# Designing an antibody Fv against a plasmid stabilization system protein

Our target is a plasmid stabilization system protein, or possibly one domain of it, from an unclassified member of Candidatus Omnitrophota. The site is largely helical and lies mostly near the start of the chain.

Here is the target: MNILFTKAFDAEFEALSRPLQEKSRKTLDTFLRCYESRRFPKGLRIHKCGPFLSLSVTMQYRIFVLPVEGGLSFVFIGSHNDADRYLKK

And here is our starting Fv: VH: QVQLLQSGAELVRPGASVTLSCKASGYTLTKHAIHWVKQTPVRGLDWIGAFDAEDGVAASNQKVKGRAILTADKSSSTAYMELRSLTSEDSAVYYCTRYGKGIGMDVWGTGTTVTVSS VL: DVLMTQTPLSLPVSLGGQASISCRSSQSLRIFSTTPYFEWYLQKPGQSPKLLIYKASNRASGVPDRFSGSGSGTDFTLKISRVETEDLGVYYCFQYIHGHDTFGGGTKLEIK

Co-folded model of the target and the binder:
Amino acid sequence: MNILFTKAFDAEFEALSRPLQEKSRKTLDTFLRCYESRRFPKGLRIHKCGPFLSLSVTMQYRIFVLPVEGGLSFVFIGSHNDADRYLKK
Amino acid sequence: QVQLLQSGAELVRPGASVTLSCKASGYTLTKHAIHWVKQTPVRGLDWIGAFDAEDGVAASNQKVKGRAILTADKSSSTAYMELRSLTSEDSAVYYCTRYGKGIGMDVWGTGTTVTVSS
Amino acid sequence: DVLMTQTPLSLPVSLGGQASISCRSSQSLRIFSTTPYFEWYLQKPGQSPKLLIYKASNRASGVPDRFSGSGSGTDFTLKISRVETEDLGVYYCFQYIHGHDTFGGGTKLEIK
Repeated sequence: MNILFTKAFDAEFEALSRPLQEKSRKTLDTFLRCYESRRFPKGLRIHKCGPFLSLSVTMQYRIFVLPVEGGLSFVFIGSHNDADRYLKK
Repeated sequence: QVQLLQSGAELVRPGASVTLSCKASGYTLTKHAIHWVKQTPVRGLDWIGAFDAEDGVAASNQKVKGRAILTADKSSSTAYMELRSLTSEDSAVYYCTRYGKGIGMDVWGTGTTVTVSS
Repeated sequence: DVLMTQTPLSLPVSLGGQASISCRSSQSLRIFSTTPYFEWYLQKPGQSPKLLIYKASNRASGVPDRFSGSGSGTDFTLKISRVETEDLGVYYCFQYIHGHDTFGGGTKLEIK
């Protein structure tokens, strides 16, 4: 399975504080580890959001994942408000 | 102009807890995470953890997981580290430092010496 | 855990000479980004550490251009041209890999 991170995702991730980067990494690691089985732990909130899967990092921060042929593309990380703007494009 | 002012030296007994403070001035505490670094003569610098006061999120070294509690008080512009269940291995100088986003630990406190003795 | 091996432990140099300090990590320092999370710090005697280099090669504000950082992957180098007395102290490398933030053991730069 191919895992891709867009340049926009990388730039947004780099702008996060180190604690938020670490929590985002843990969220990503949990998601990727559990994705093949589709058995997600209770604390990992996932929901469909248009063409994306939305992962909650905190109450305020989201990751958008785009399922693609042969893999997953990580396309967005940011605040709830930035996520709303992202979806309106 | 940007400064981190740390609390004074602490002498504590094994098994006790200690809380270290780090007051930020010259910038808004929520703009940058506060990091904590331990220094001993034998091991040098050792990263302990960080706290993001804007979002209330902490990260810590696996070696101190559960013993180090990182918090902040926005109204006093002060970050805190509580270390629990102290042993002699915790005797060290502890620095707080500000992590400039996209840069690194660009402002350091002067350090707090903690001595753990029976 | 990521192990940071810093060499040499002690580096005697002549004033005006050159110094080279090496840091090697046990794991790659890039996971999600092309940017290495790798930094160099200097601690002068009796002072707090200070940032010299971030993202492996960028000098922090106020750091003279005789300091240069390079490297990628697991191998990183700090070079100091025209060493001055103000450069003496202990140099630490630091890497940030999610959950594995680690300092190297330090290199003491001293005059021959």

The site mixes hydrophobic residues, such as F13 and P19, with charged ones, such as E14 and R18. Target residues carry no prefix, while H: and L: mark the binder's heavy and light chains, each numbered sequentially. Every structure and binding effect we discuss is computed rather than measured, and may be mistaken.

Each mutant is made from, and compared with, the best design so far, which we call the current lead.

## H:A33L and L:F32L

We begin with H:A33L in CDR-H1 and L:F32L in CDR-L1, a pair predicted to be severely damaging. In the starting design, H:A33 grazes S17 and P19, while L:F32 rests against F5, F13 and L28. The mutant cannot be placed reliably on the target, so we have no new contacts to read and cannot assign blame.

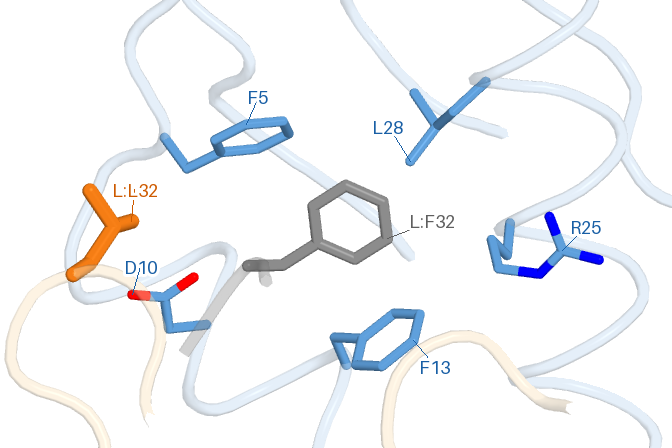
L:F32L, overlaid on the earlier pose, with the old side chain in gray, the new in orange, and target F5, F13 and L28 in blue. Each close-up shows one of several predicted models, with close polar atoms joined by dashes; the text follows the consensus of the predictions, so the two can differ.

## L:F32W

With L:F32W alone, the modelled interface improves. Tryptophan keeps F5, F13 and L28 and also reaches F9 and R25. Its larger ring probably covers this hydrophobic patch more fully, outweighing the loss of H:Y99's contact with R18 and L:H98's backbone hydrogen bond to R25. This becomes the current lead.

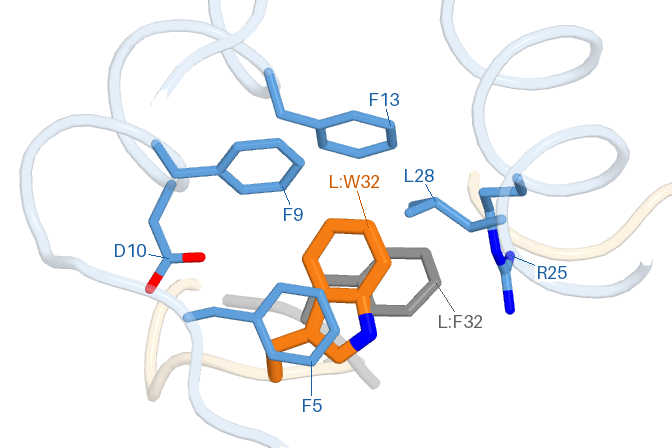
L:F32W among target F5, F9, F13, R25 and L28.

## L:I97P

L:I97P, in CDR-L3, underperforms in silico. Isoleucine lies against R25 and makes a backbone hydrogen bond to it, whereas proline holds no lasting contact. Proline restricts the backbone and lacks an amide hydrogen, either of which could disturb this loop.

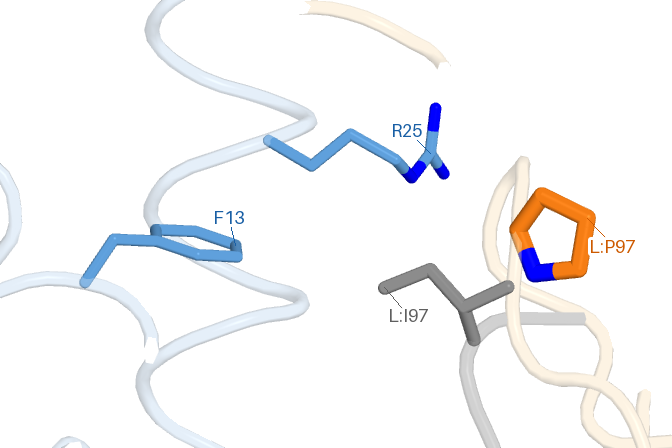
L:I97P beside target F13 and R25.

## H:D55N and H:G102R

Next come H:D55N in CDR-H2 and H:G102R in CDR-H3, which together are favored by the calculation. H:55 loses its charge and shifts from Y61 to L20. Where H:G102 only brushes E14 and A15, arginine leans on A15 and hydrogen-bonds to the backbone of A11. That added reach plausibly helps, but we cannot separate the replacements. Both enter the current lead.

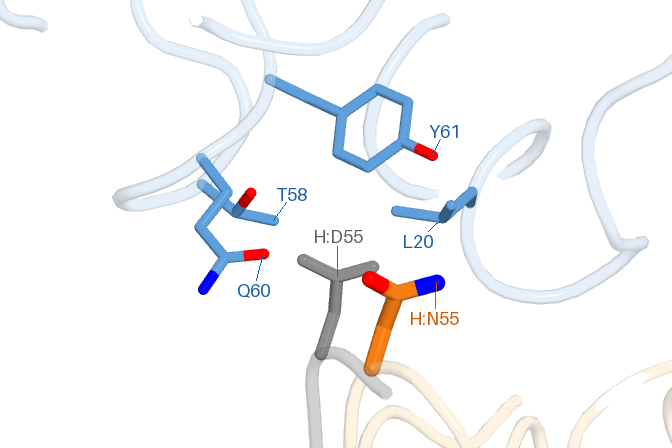
H:D55N with target L20, T58, Q60 and Y61.

## H:F51M

The CDR-H2 replacement H:F51M is expected to hurt. Phenylalanine and methionine both make only glancing contact with P19, so the contacts do not explain this result.

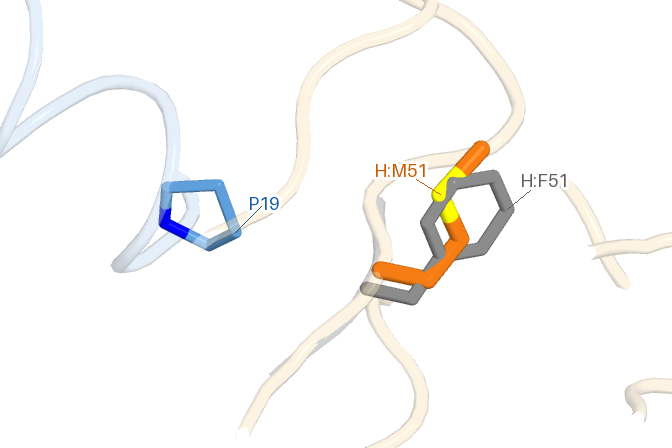
H:F51M near target P19.

## L:T34S

Removing a methyl group in CDR-L1 with L:T34S is predicted to be tolerated. Neither side chain engages the target consistently. Elsewhere H:Y99 returns to R18, but with no clear benefit, so we keep threonine.

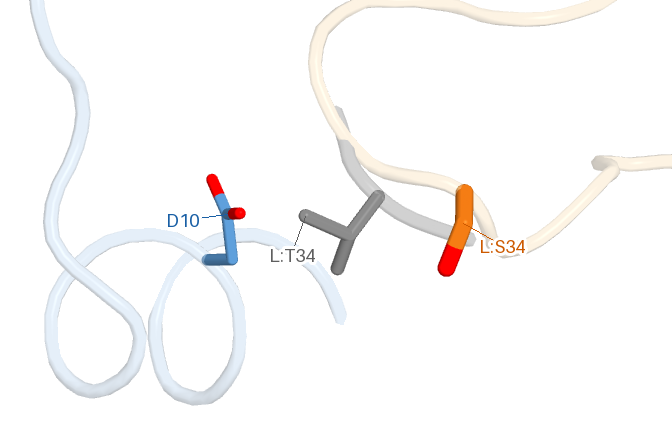
L:T34S near target D10.

## L:K55G and L:D101W

When we combine L:K55G in CDR-L2 with L:D101W in CDR-L3, the modelled interface deteriorates sharply. Glycine gives up the lysine's salt bridge to E14. Tryptophan still lies against R18 but cannot pair with its charge as aspartate does. Losing these charge pairs is a likely cause, though each one's share is unknown.

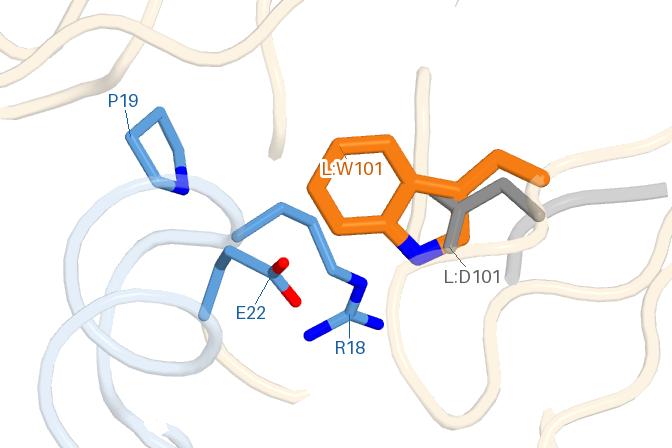
L:D101W with target R18, P19 and E22.

## H:A33G and H:D52E

The mutant carrying H:A33G and, in CDR-H2, H:D52E is strongly disfavored by the calculation. H:D52 hydrogen-bonds to S17 and fits against both S17 and P19; glutamate retains only the packing with S17. Glycine loses alanine's light touch on the same residues, and H:N55 leaves L20. The longer acid may fit poorly, but the glycine could also contribute.

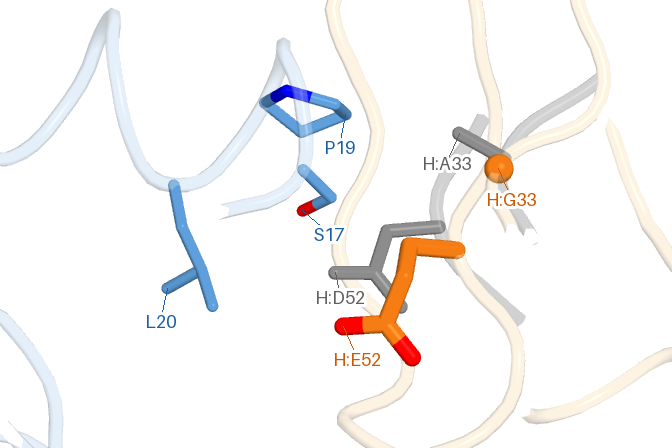
H:D52E and H:A33G facing target S17, P19 and L20.

## H:D52E and L:I97L

Paired instead with L:I97L, H:D52E underperforms in silico by a wide margin. This time glutamate keeps the S17 hydrogen bond, yet again loses P19, and H:N55 again leaves L20. L:97 merely trades a faint contact with R25 for one with R18. The recurring losses suggest that length matters at H:52, although we never see glutamate alone.

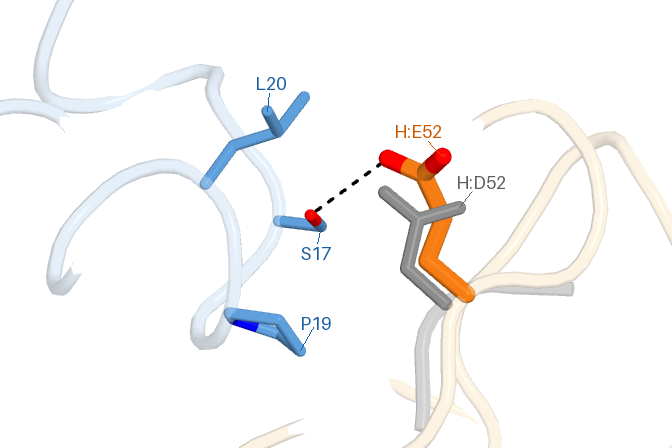
H:D52E alongside target S17, P19 and L20.

## H:A33N and L:H98W

Now take H:A33N with the CDR-L3 replacement L:H98W, which together are expected to hurt badly. Histidine only skims R25, whereas tryptophan settles against F13 and R25. H:Y99 also gains packing and a hydrogen bond with R18, and L:S33 meets D10. However, H:N33 no longer reaches P19, H:N55 loses L20, and H:R102 loses its packing with A15. Perhaps these heavy-chain losses dominate; new contacts clearly do not guarantee a better prediction.

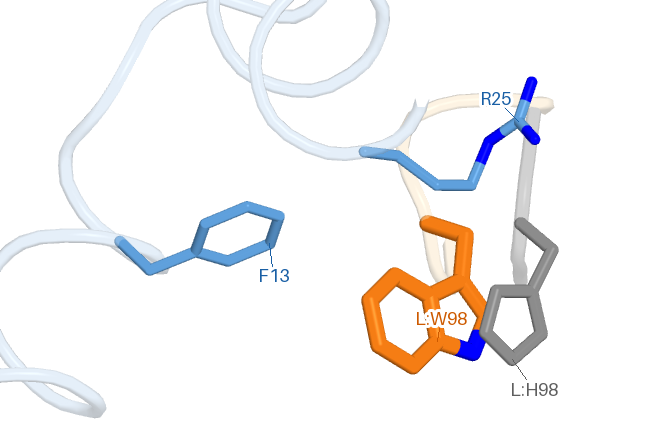
L:H98W next to target F13 and R25.

## L:Y96W

L:Y96W, also in CDR-L3, comes out essentially neutral in silico. Either ring lies against R18. L:D101 loses its hold on R18, salt bridge included, while H:Y99 gains contact with R18 and L:H98 with R25. These shifts may cancel, and the current lead keeps tyrosine.

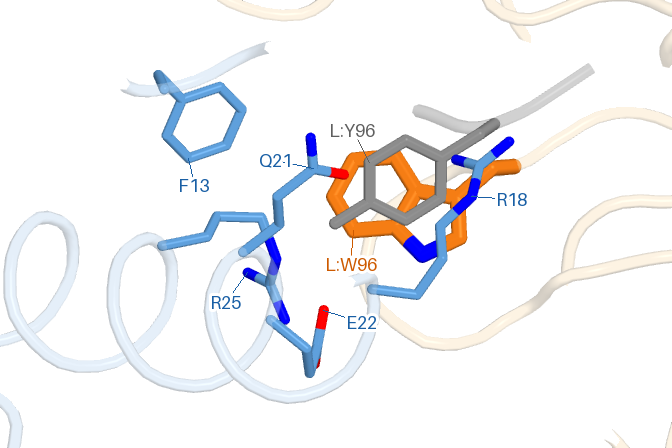
L:Y96W with target F13, R18, Q21, E22 and R25.

## L:D101G

On its own, L:D101G is predicted to be damaging. Glycine forfeits aspartate's packing and salt bridge with R18. The arginine finds other partners, a salt bridge with L:E39 and a hydrogen bond with H:Y99, but apparently they do not compensate. Since the previous mutant loses the same bridge at no clear cost, added loop flexibility may also matter here.

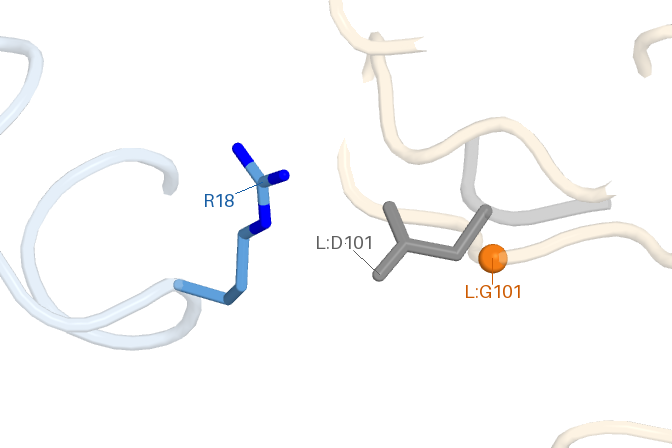
L:D101G beside target R18.

## H:A50I

The calculation heavily disfavors H:A50I in CDR-H2. Alanine's methyl group sits directly against P19, and with isoleucine no trustworthy arrangement of the complex emerges. We can only infer that a bulky, branched side chain has too little room.

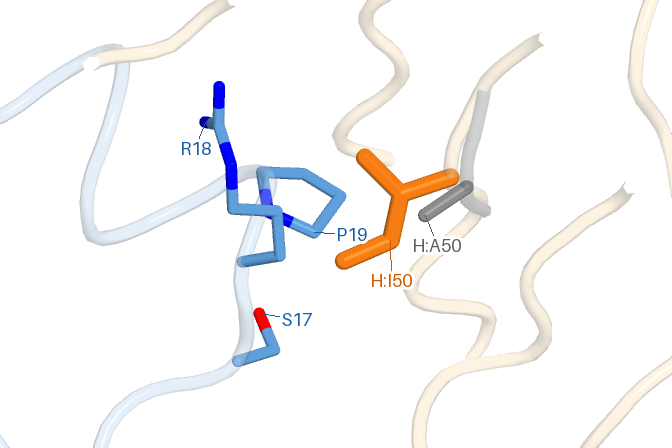
H:A50I, overlaid on the earlier pose, with target S17, R18 and P19.

## H:Y99E

In CDR-H3, H:Y99E is predicted to be advantageous. Tyrosine has no stable target contact in the current lead, while glutamate nestles against S17 and R18 and hydrogen-bonds to the R18 backbone. H:A33 now closes onto P19, and R18 switches its salt bridge from L:D101 to L:E39. A slimmer hydrogen-bond acceptor seems to seat this stretch better, and we carry it forward.

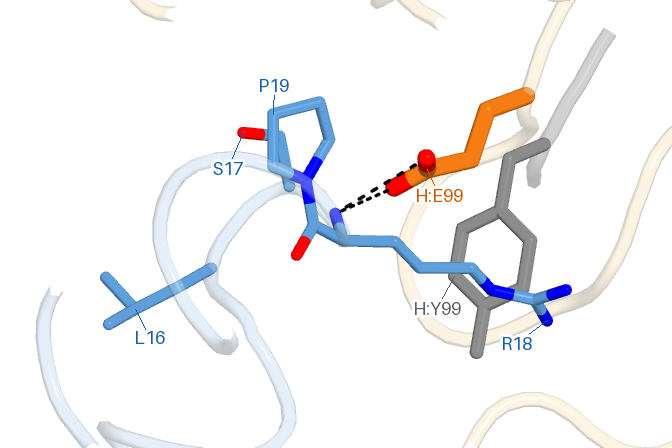
H:Y99E with target L16, S17, R18 and P19.

## H:D52S and L:Y37E

With H:D52S and the CDR-L1 replacement L:Y37E, the modelled interface deteriorates greatly. Serine loses the S17 hydrogen bond and scarcely reaches S17 or P19. L:37 exchanges aromatic packing against F13 for a salt bridge with R25. Elsewhere, L:I31 loses F13, H:A59 loses P19, and H:N55 loses Y61. The new charge pair apparently cannot repay these losses, though either replacement could be responsible.

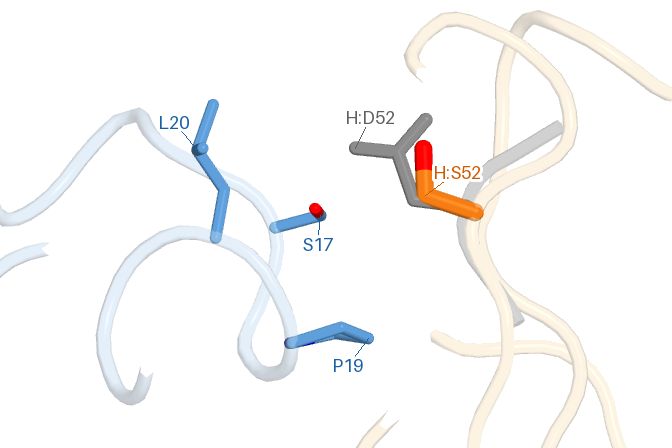
H:D52S near target S17, P19 and L20.

## L:F32W, H:D55N, H:G102R and H:Y99E together

Our best design overall carries these four replacements and far outperforms the starting Fv in silico, with a confidently predicted interface.

Here is its sequence: VH: QVQLLQSGAELVRPGASVTLSCKASGYTLTKHAIHWVKQTPVRGLDWIGAFDAENGVAASNQKVKGRAILTADKSSSTAYMELRSLTSEDSAVYYCTREGKRIGMDVWGTGTTVTVSS VL: DVLMTQTPLSLPVSLGGQASISCRSSQSLRIWSTTPYFEWYLQKPGQSPKLLIYKASNRASGVPDRFSGSGSGTDFTLKISRVETEDLGVYYCFQYIHGHDTFGGGTKLEIK

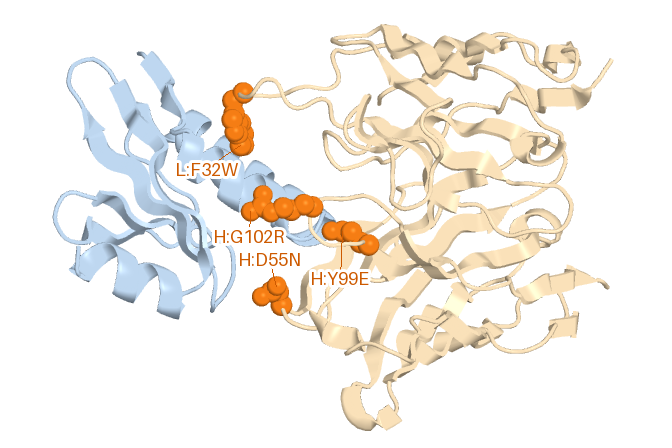
The whole complex, with the target in pale blue, the binder in pale orange, and L:F32W, H:D55N, H:G102R and H:Y99E as orange spheres.

So what does this target want? At the hydrophobic patch formed by F5, F9, F13 and L28, the predictions favor a large aromatic at L:32, tryptophan over phenylalanine, with L:I31 and L:Y37 also covering F13.

Around S17 and P19, they favor a close fit: small alanines at H:33 and H:50, aspartate at H:52 bonding to S17, and glutamate at H:99 reaching the R18 backbone. The evidence for H:33 and H:52 comes only from paired replacements, as does that for a neutral asparagine at H:55 and a long arginine at H:102.

For the charged residues, the favored designs supply opposite charges: L:K55 for E14, and L:E39 or L:D101 for R18, which is also flanked by H:H35 and an aromatic at L:96.

Finally, the predictions argue against bulk at H:50, methionine at H:51, proline at L:97 and glycine at L:101. More tentatively, they warn against resizing H:33 or H:52, or buying a new contact at the expense of the packing around F13 and P19.